# Design review: a minibinder for a Budviciaceae phosphodiester glycosidase domain-containing protein

Target sequence: MGLQHKWVQGLSVVFLLAVAHSARASVEPVMSTYMPNLTIETIRMYWLKDDGTPYKTINSLLDTQGKTRQIHMAINGGIYSKSYQPEGLYIEQGKVLSKLNRQEGTGNFFIRPGGVFSVRNGNARIDTLDKFRLTPMPDFAVQSGPILINQGVVNNKFSHSSESRKIRHGVGITNKGQVVFLLSNQAMSFYDFTQYARDRLKITDLLYLDGTISTMYTPESPVYYQHYPYVTMITVEAK

Starting binder: MFKKEYEKMLKKLKKEGDKEAQKLFIKRFKEFQKLLNTGAGKKLSPQRKRIALNRFLGNFENLIDYLRKQK

This is the structural model for those sequences.
């Protein structure tokens, strides 16, 4: 008897759906992952509340949107600027709220190639900046970087172990077209993070979502400590 | 709980000579311990508590690296 099966439609629908959502989350000593089922779940992104002020924290998002939406996972989104704005492209509900950024600079966001994670009509993509197009307009999109795996090819800047070790955070698409959100459970090099994604998870496209401080909320792992405010956040929610 | 990991991080910060980071870590570790003592925190398995700790510590190091680069 699977945790997501029909016998739960009456009394237990919400309860067993919550248990079934734990099957999409995986917690191993090295890595936590969430693999949404886009037939019953949707990916959304958040930055500003209705009054124009930012959410800043996953708790604030849960305390507002979580009252009317069933949030199955929440993470910090893409990299943001010193002025507390998305560093590059941000699209929410079909509206461009921050423009694509092709500038050069310092830090992970500017390591090439950069990328865009986007969702349109329940389909997700990871595109390099060169391939990304606004038409057709995504429902949600966020620019980040670097791209660590592009169409199965590991970014050669990260093809050997010699980098600093940090909590690593990303979004990938597997060889079967499935979206996977990843957060390391210990400090890792870019190399080790990328190798895990490629070899263990069969990810063919991997975009780094480095926030200075990375968090993944799920109902099964509801306790987290947020050291610093976020700008954008990404959720997986029941449809 | 996690006394060894707390002392290891403080020793590292003392070796680096960063007094502001030491003060910040002490405060935030106390806050983290309070979270583990909530009803939800107490229900976490030992594995999930370890993961929460590792993320707290790793994200603290990331924060300190970020703050040092702003100077």
């Amino acid at each position: 008897m699977g945790l997501q099966h029909k016998w739960v439609q009456g009394l237990s629908v919400v309860f067993l759906l919550a248990v079934a959502h734990s099957a999409r989350a995986s917690v191993e000593p090295v890595m936590s992952t969430y693999m949404p089922n886009l037939t019953i779940e949707t990916i959304r992104m958040y930055w500003l509340k209705d009054d124009g002020t930012p959410y800043k924290t996953i708790n604030s998002l849960l305390d507002t949107q979580g009252k009317t939406r069933q949030i199955h996972m929440a993470i910090n989104g893409g990299i943001y600027s010193k002025s507390y704005q998305p560093e590059g492209l941000y699209i929410e509900q079909g509206k461009v709220l921050s423009k694509l950024n092709r500038q050069e600079g310092t830090g992970n966001f500017f390591i090439r190639p950069g990328g865009v994670f986007s969702v349109r009509n329940g389909n997700a993509r990871i595109d390099t900046l060169d391939k990304f197009r606004l038409t057709p307009m995504p429902d949600f999109a966020v620019q980040s970087g670097p791209i660590l795996i592009n169409q199965g090819v590991v970014n050669n800047k990260f093809s050997h172990s010699s980098e600093s070790r940090k909590i690593r955070h990303g979004v990938g698409i597997t060889n079967k077209g499935q979206v996977v959100f990843l957060l390391s459970n210990q400090a890792m090099s870019f190399y080790d993070f990328t190798q895990y994604a490629r070899d263990r998870l069969k990810i063919t496209d991997l975009l780094y979502l480095d926030g200075t401080i990375s968090t993944m909320y799920t109902p099964e792992s509801p306790v987290y400590y947020q050291h610093y405010p976020y700008v954008t956040m990404i959720t997986v929610e029941a449809k | 709980m996690f006394k060894k990991e707390y002392e290891k991080m403080l020793k590292k910060l003392k070796k680096e000579g960063d007094k502001e980071a030491q003060k910040l870590f002490i405060k935030r570790f106390k806050e983290f311990q309070k979270l583990l003592n909530t009803g939800a925190g107490k229900k976490l398995s030992p594995q999930r508590k370890r993961i929460a700790l590792n993320r707290f510590l790793g994200n603290f190091e990331n924060l300190i690296d970020y703050l040092r680069k702003q100077k």

The structures and binding outcomes described here were all computed, not measured.

## 1. F60→Y and L63→I

The F60→Y, L63→I variant probably bound as strongly as the start, by prediction, so the start remained the current lead. On binder helix 4, Y60 met target H227 as phenylalanine had, while I63 kept target I213 and Y228 and added H227. These conservative replacements seemed to preserve the fit.

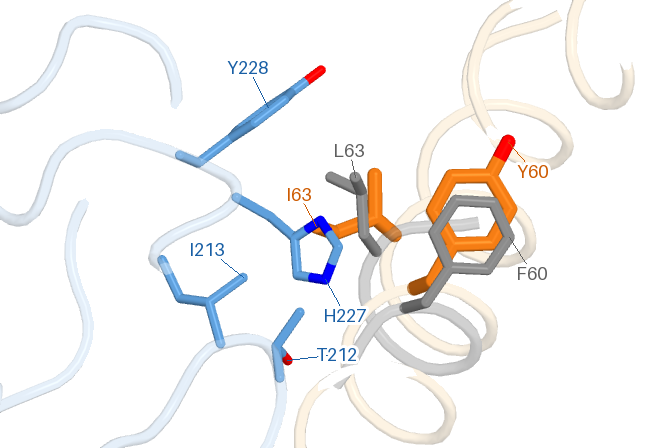
F60→Y and L63→I near target I213, H227 and Y228, with old side chains gray, new ones orange and target residues blue. Only one of the repeated predictions is pictured each time, with dashes for its possible hydrogen bonds; the discussion ignores those that don't recur across predictions.

## 2. R55→S and L63→F

For R55→S with L63→F, the predicted call was no real difference. On helix 4, R55 had hydrogen-bonded to target S32 and N185 and leaned on L183, whereas serine only grazed target S214. F63 exchanged target I213 for H227 and kept Y228. The arginine's bonds appeared dispensable.

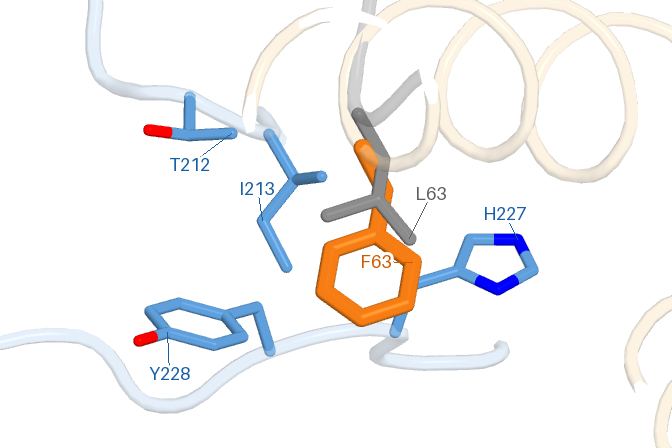
L63→F beside target I213, H227 and Y228.

## 3. N59→L and N62→K

Introducing N59→L and N62→K was predicted to lower binding sharply. On helix 4, N59 had hydrogen-bonded to the target's S214 backbone, and N62 had rested against target K166 and T212. The variant could not be placed reliably. Leucine's side chain cannot form that bond and lysine might repel K166, but both explanations were inferences.

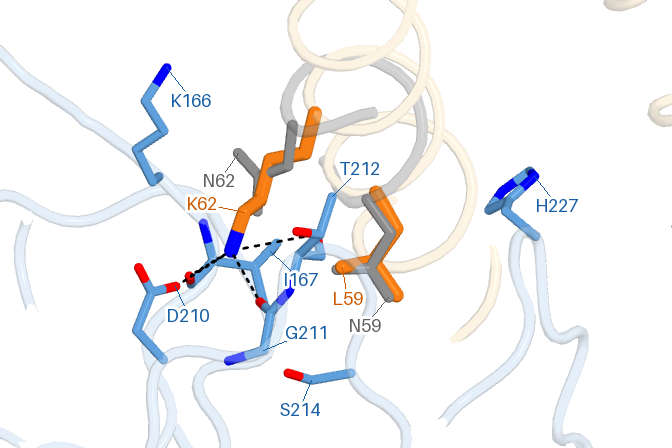
N59→L and N62→K with target K166, I167, T212 and S214.

## 4. R28→F and I51→H

Compared with the current lead, R28→F with I51→H was predicted to reduce affinity greatly. R28, on helix 2, had lain against target Y225 and hydrogen-bonded to H227's side chain and backbone. I51, on helix 4, had contacted target V27 and N185. No dependable pose emerged, leaving the loss of arginine's hydrogen-bond donors only a plausible cause.

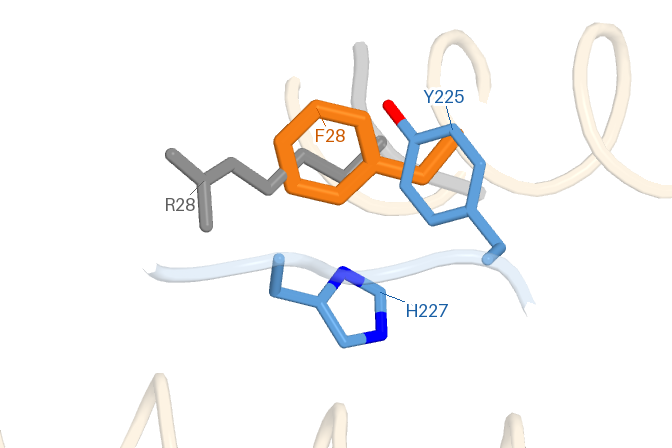
R28→F beside target Y225 and H227.

## 5. L35→F and Q70→Y

Applying L35→F and Q70→Y yielded a looser predicted binder. On helix 2, residue 35 moved from target Y225 to P222 and Y224, while binder E31 lost its packing against Y225 and loop residue L44 left target V223. Fuller contact between Y70, at the end of helix 4, and target K82 apparently did not offset this rearrangement.

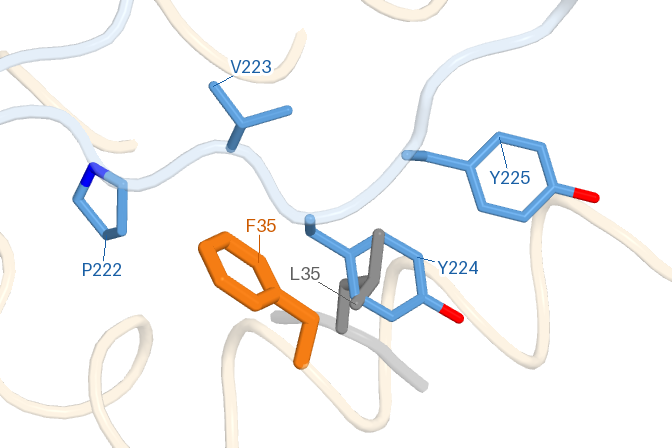
L35→F along target P222 to Y225.

## 6. L35→I and G58→S

Carrying L35→I and G58→S, the binder formed a modelled interaction that roughly matched the current lead's. Residue 35 shifted from target Y225 to V223, and S58 on helix 4 settled against target I167, which glycine had only brushed. Binder N54 gained a hydrogen bond to the target's N185 backbone, perhaps balancing binder D65's lost salt bridge to target K166.

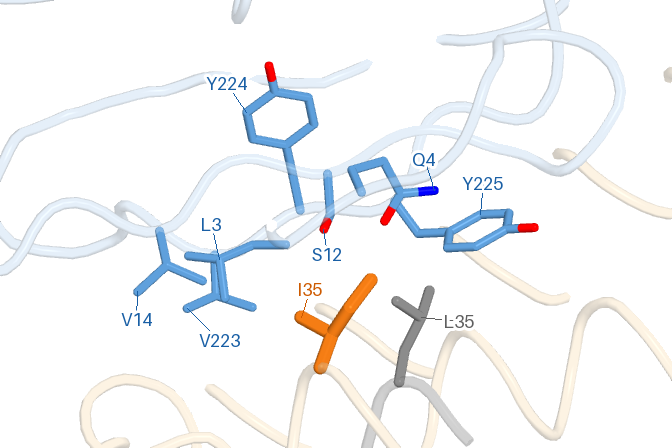
L35→I near target V223, Y224 and Y225.

## 7. I51→K and R55→D

The I51→K, R55→D variant probably bound far less strongly, according to the prediction. K51 gave up target V27 and N185 and scarcely reached S221, while D55 held no stable contact. Binder R48 also lost its hydrogen bond to S221. The new charges may have suited the partly nonpolar target surface around V27 and L183 poorly.

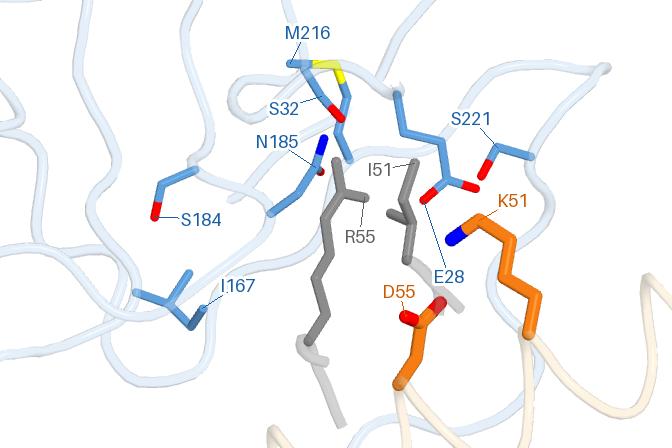
I51→K and R55→D with target S32, N185 and S221.

## 8. L35→Y and F56→T

For L35→Y with F56→T, the computed call was worse. F56, on helix 4, had lain against target Y225 and H227, its backbone hydrogen-bonding to H227. Both new residues engaged target Y224 instead, and binder R28 and E31 lost hydrogen bonds to the H227 backbone and Y225, respectively. The phenyl ring may have helped organize this cluster.

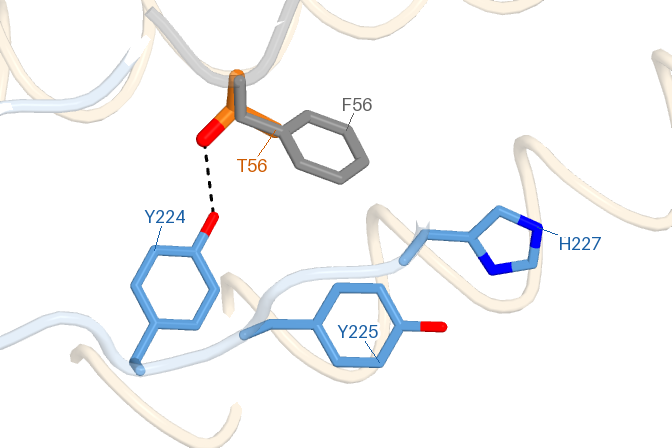
F56→T beside target Y224, Y225 and H227.

## 9. L35→A and N59→Y

Introducing L35→A and N59→Y was expected to lower binding severely. Y59 retained asparagine's contacts, including the bond to the target's S214 backbone, but A35 left target Y225 for Y224 and binder F56 lost its backbone bond to target H227. Either the bulkier tyrosine or the smaller alanine could have shifted the helices.

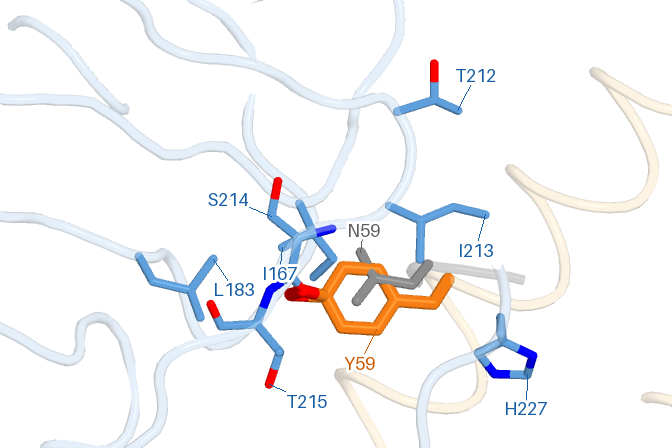
N59→Y among target I167, I213, S214 and H227.

## 10. L35→F and Q47→D

Against the current lead, L35→F with Q47→D was predicted to reduce affinity greatly. F35 again moved to target P222 and Y224. On helix 4, Q47 had skimmed target V27, E28 and P29, whereas aspartate made no lasting contact. Repulsion from E28 might explain the steeper fall than in step 5, although that variant also carried Q70→Y.

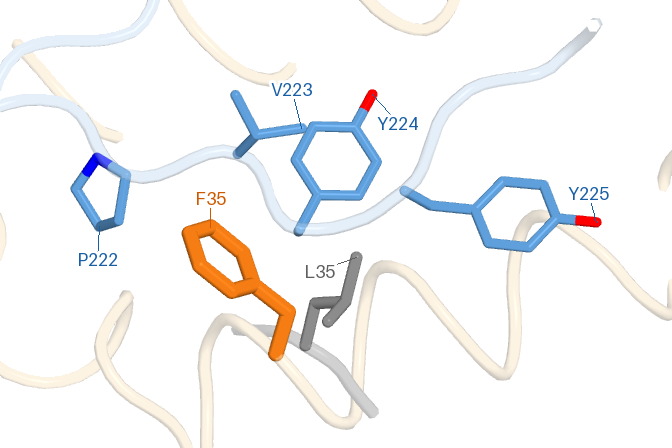
L35→F with target P222, V223, Y224 and Y225.

## 11. R48→Q and Y66→W

Applying R48→Q and Y66→W yielded a binder predicted to be about equivalent to the current lead. On helix 4, Q48 traded arginine's contacts with target V27, E220 and S221 for a hydrogen bond to the E220 backbone. The ring at binder position 66 moved from target T212 to Y228. The substitute contacts apparently sufficed.

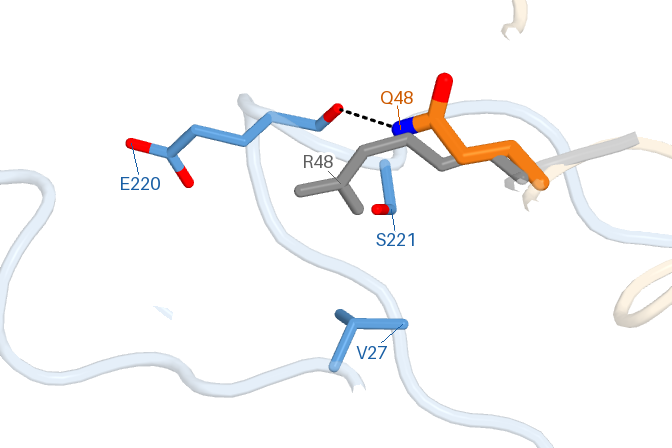
R48→Q near target V27, E220 and S221.

## 12. L35→Y and R55→I

With L35→Y and R55→I, the computed interaction about matched the current lead's. Y35 left target Y225 for Y224 and a hydrogen bond to the P222 backbone. I55 stayed against target L183 and N185 without arginine's hydrogen bonds. Tolerance of Y35 here pointed toward F56→T as the liability in step 8. Binder L44 again left target V223, so that loss alone seemed not to explain the earlier declines.

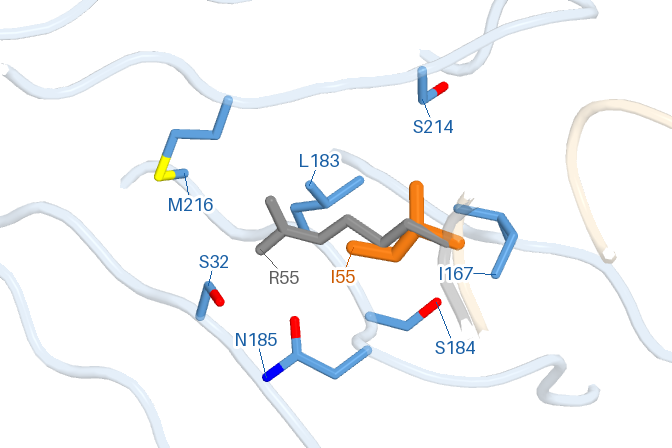
R55→I beside target S32, L183 and N185.

## 13. R55→N and N62→Q

The R55→N, N62→Q variant was predicted to bind more strongly and became the current lead. N55 exchanged arginine's contacts for a hydrogen bond to the target's S214 backbone. Q62 kept target K166 and T212, added I167, and hydrogen-bonded to the backbone of I167, G211 and T212. Glutamine's extra methylene plausibly brought its amide within reach of these loops, though neither replacement was tested alone.

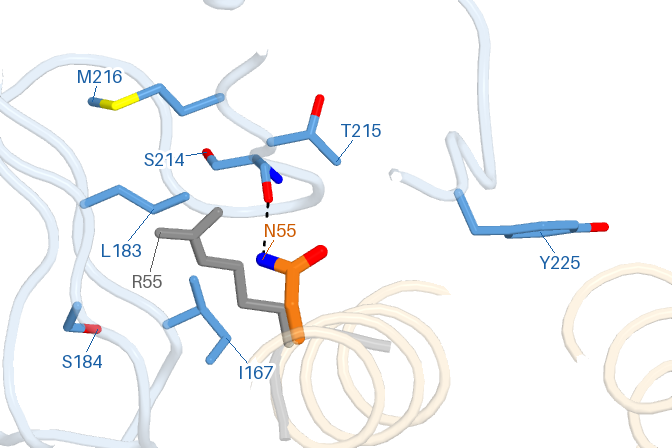
R55→N near target I167, L183 and S214.

## 14. R28→V and N54→D

For R28→V with N54→D, the predicted call against the new lead was far worse. Valine could not reproduce R28's hydrogen bonds to target H227, and aspartate put a charge on helix 4 where N54 had lightly touched target I167 and N185. The pose was too uncertain to interpret, but the parallel with step 4 suggested that R28 mattered.

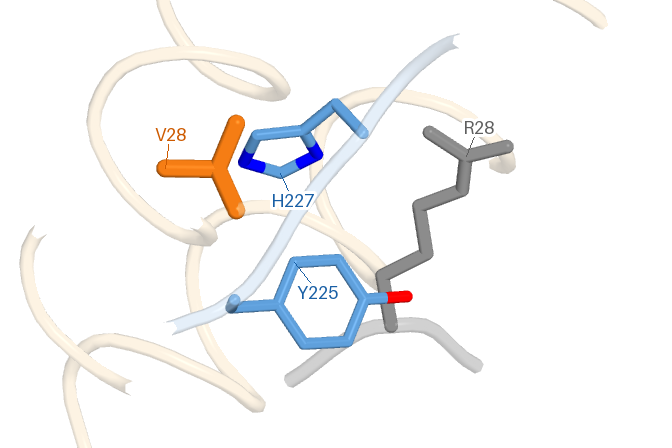
R28→V near target Y225 and H227, with the variant laid onto the earlier design's pose.

## 15. R48→Y and N59→L

Introducing R48→Y and N59→L lowered predicted binding steeply. Y48 stayed against target V27 and E220 but lost the hydrogen bonds to E220 and S221. L59 kept target I213 and added I167 and H227, yet forfeited the S214 backbone bond. Extra nonpolar contact seemed a poor substitute for these bonds, consistent with step 3.

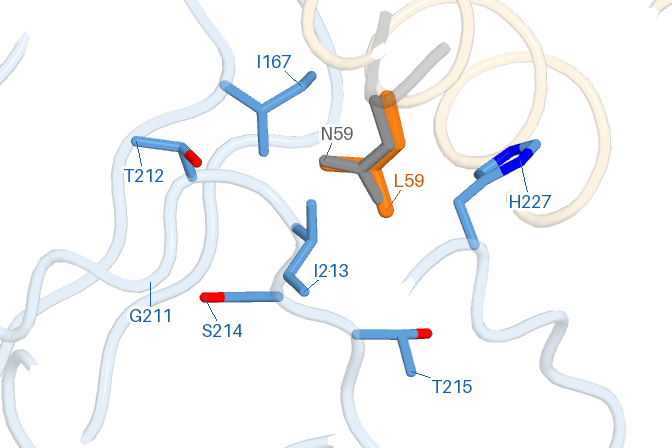
N59→L among target I167, I213, S214 and H227.

## 16. D65→E and Y66→F

Compared with the current lead, D65→E with Y66→F was predicted to enhance affinity, and both helix 4 replacements were carried forward. D65 had only grazed target K166 in the step 13 design, and the longer glutamate restored the salt bridge. F66 kept target Y228 and added T212, perhaps fitting more closely without the hydroxyl. Binder N54 also gained a bond to the target's N185 backbone. These contributions could not be separated.

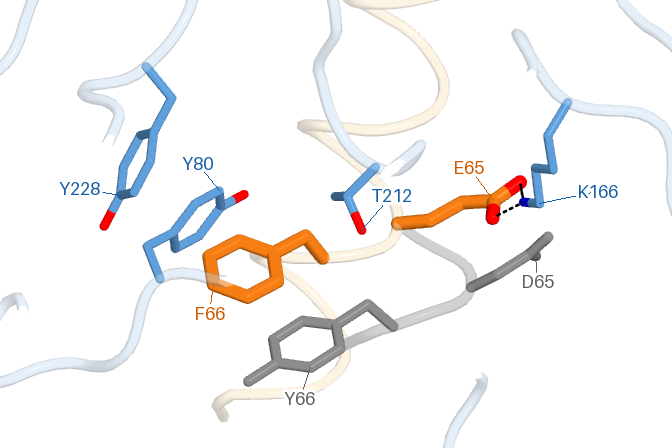
D65→E and Y66→F with target K166, T212 and Y228.

## 17. L36→F and F66→Y

Applying L36→F and F66→Y to this lead yielded a looser predicted binder. On helix 2, F36 met target V223 more fully than leucine had. However, Y66 lost target T212 and most of its contact with Y228, and binder N54's bond to target N185 disappeared. This suggested a preference for phenylalanine at 66, although F36 could have contributed.

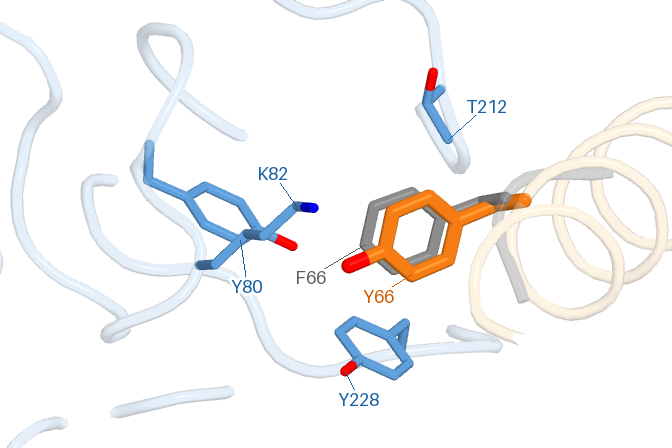
F66→Y near target Y80, K82, T212 and Y228.

## 18. E31→I and F60→L

Carrying E31→I and F60→L, the binder formed a weaker modelled interaction than the current lead. On helix 2, I31 still touched target Y225 but could not hydrogen-bond to it, and binder F32 lost contact with that ring. L60 remained against target H227. Either the missing bond or the loss of F60's aromatic face could have been responsible.

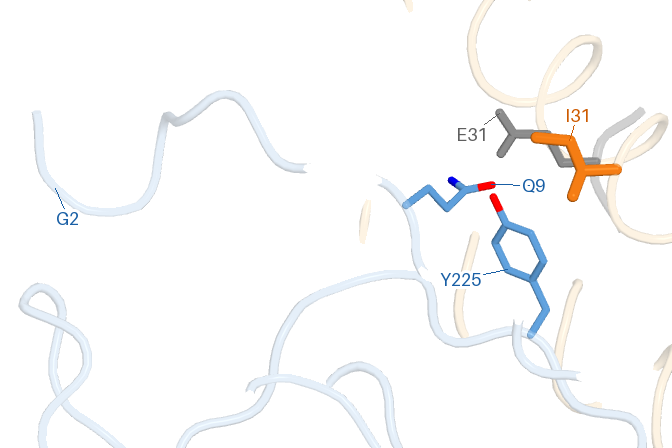
E31→I with target G2, Q9 and Y225.

## The resulting design and what the target wants

The best design came from step 16. It carried R55→N, N62→Q, D65→E and Y66→F and was predicted to bind far better than the start, with a confidently modelled interface.

Final binder: MFKKEYEKMLKKLKKEGDKEAQKLFIKRFKEFQKLLNTGAGKKLSPQRKRIALNNFLGNFEQLIEFLRKQK

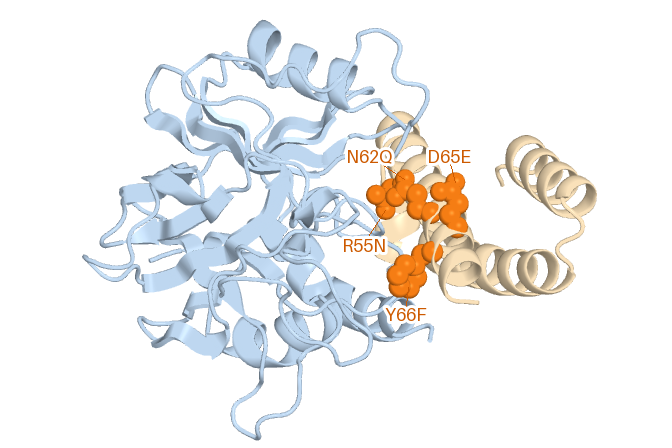
The final complex, with the target pale blue, the binder pale orange and side chains that differ from the start as orange spheres.

Around target Y225 and H227, the predictions favored hydrogen-bonding R28 and E31 on the binder, supported by aromatic F32, F56 and F60 and aliphatic L35. Along the target loops bearing I167 and T212 to S214, they favored amides that reached the backbone: binder N55, N59 and Q62. Farther along helix 4, they favored E65 opposite target K166 and F66 against target T212 and Y228. Binder position 63 accepted several hydrophobic side chains.

The predictions disfavored variants that removed binder R28 or F56, put leucine or tyrosine at 59, put phenylalanine or alanine at 35, or combined I31 with L60. Variants with aspartate at 47, 54 or 55, or lysine at 51, also fared poorly. Because every step paired two replacements, each single-position preference remained an inference.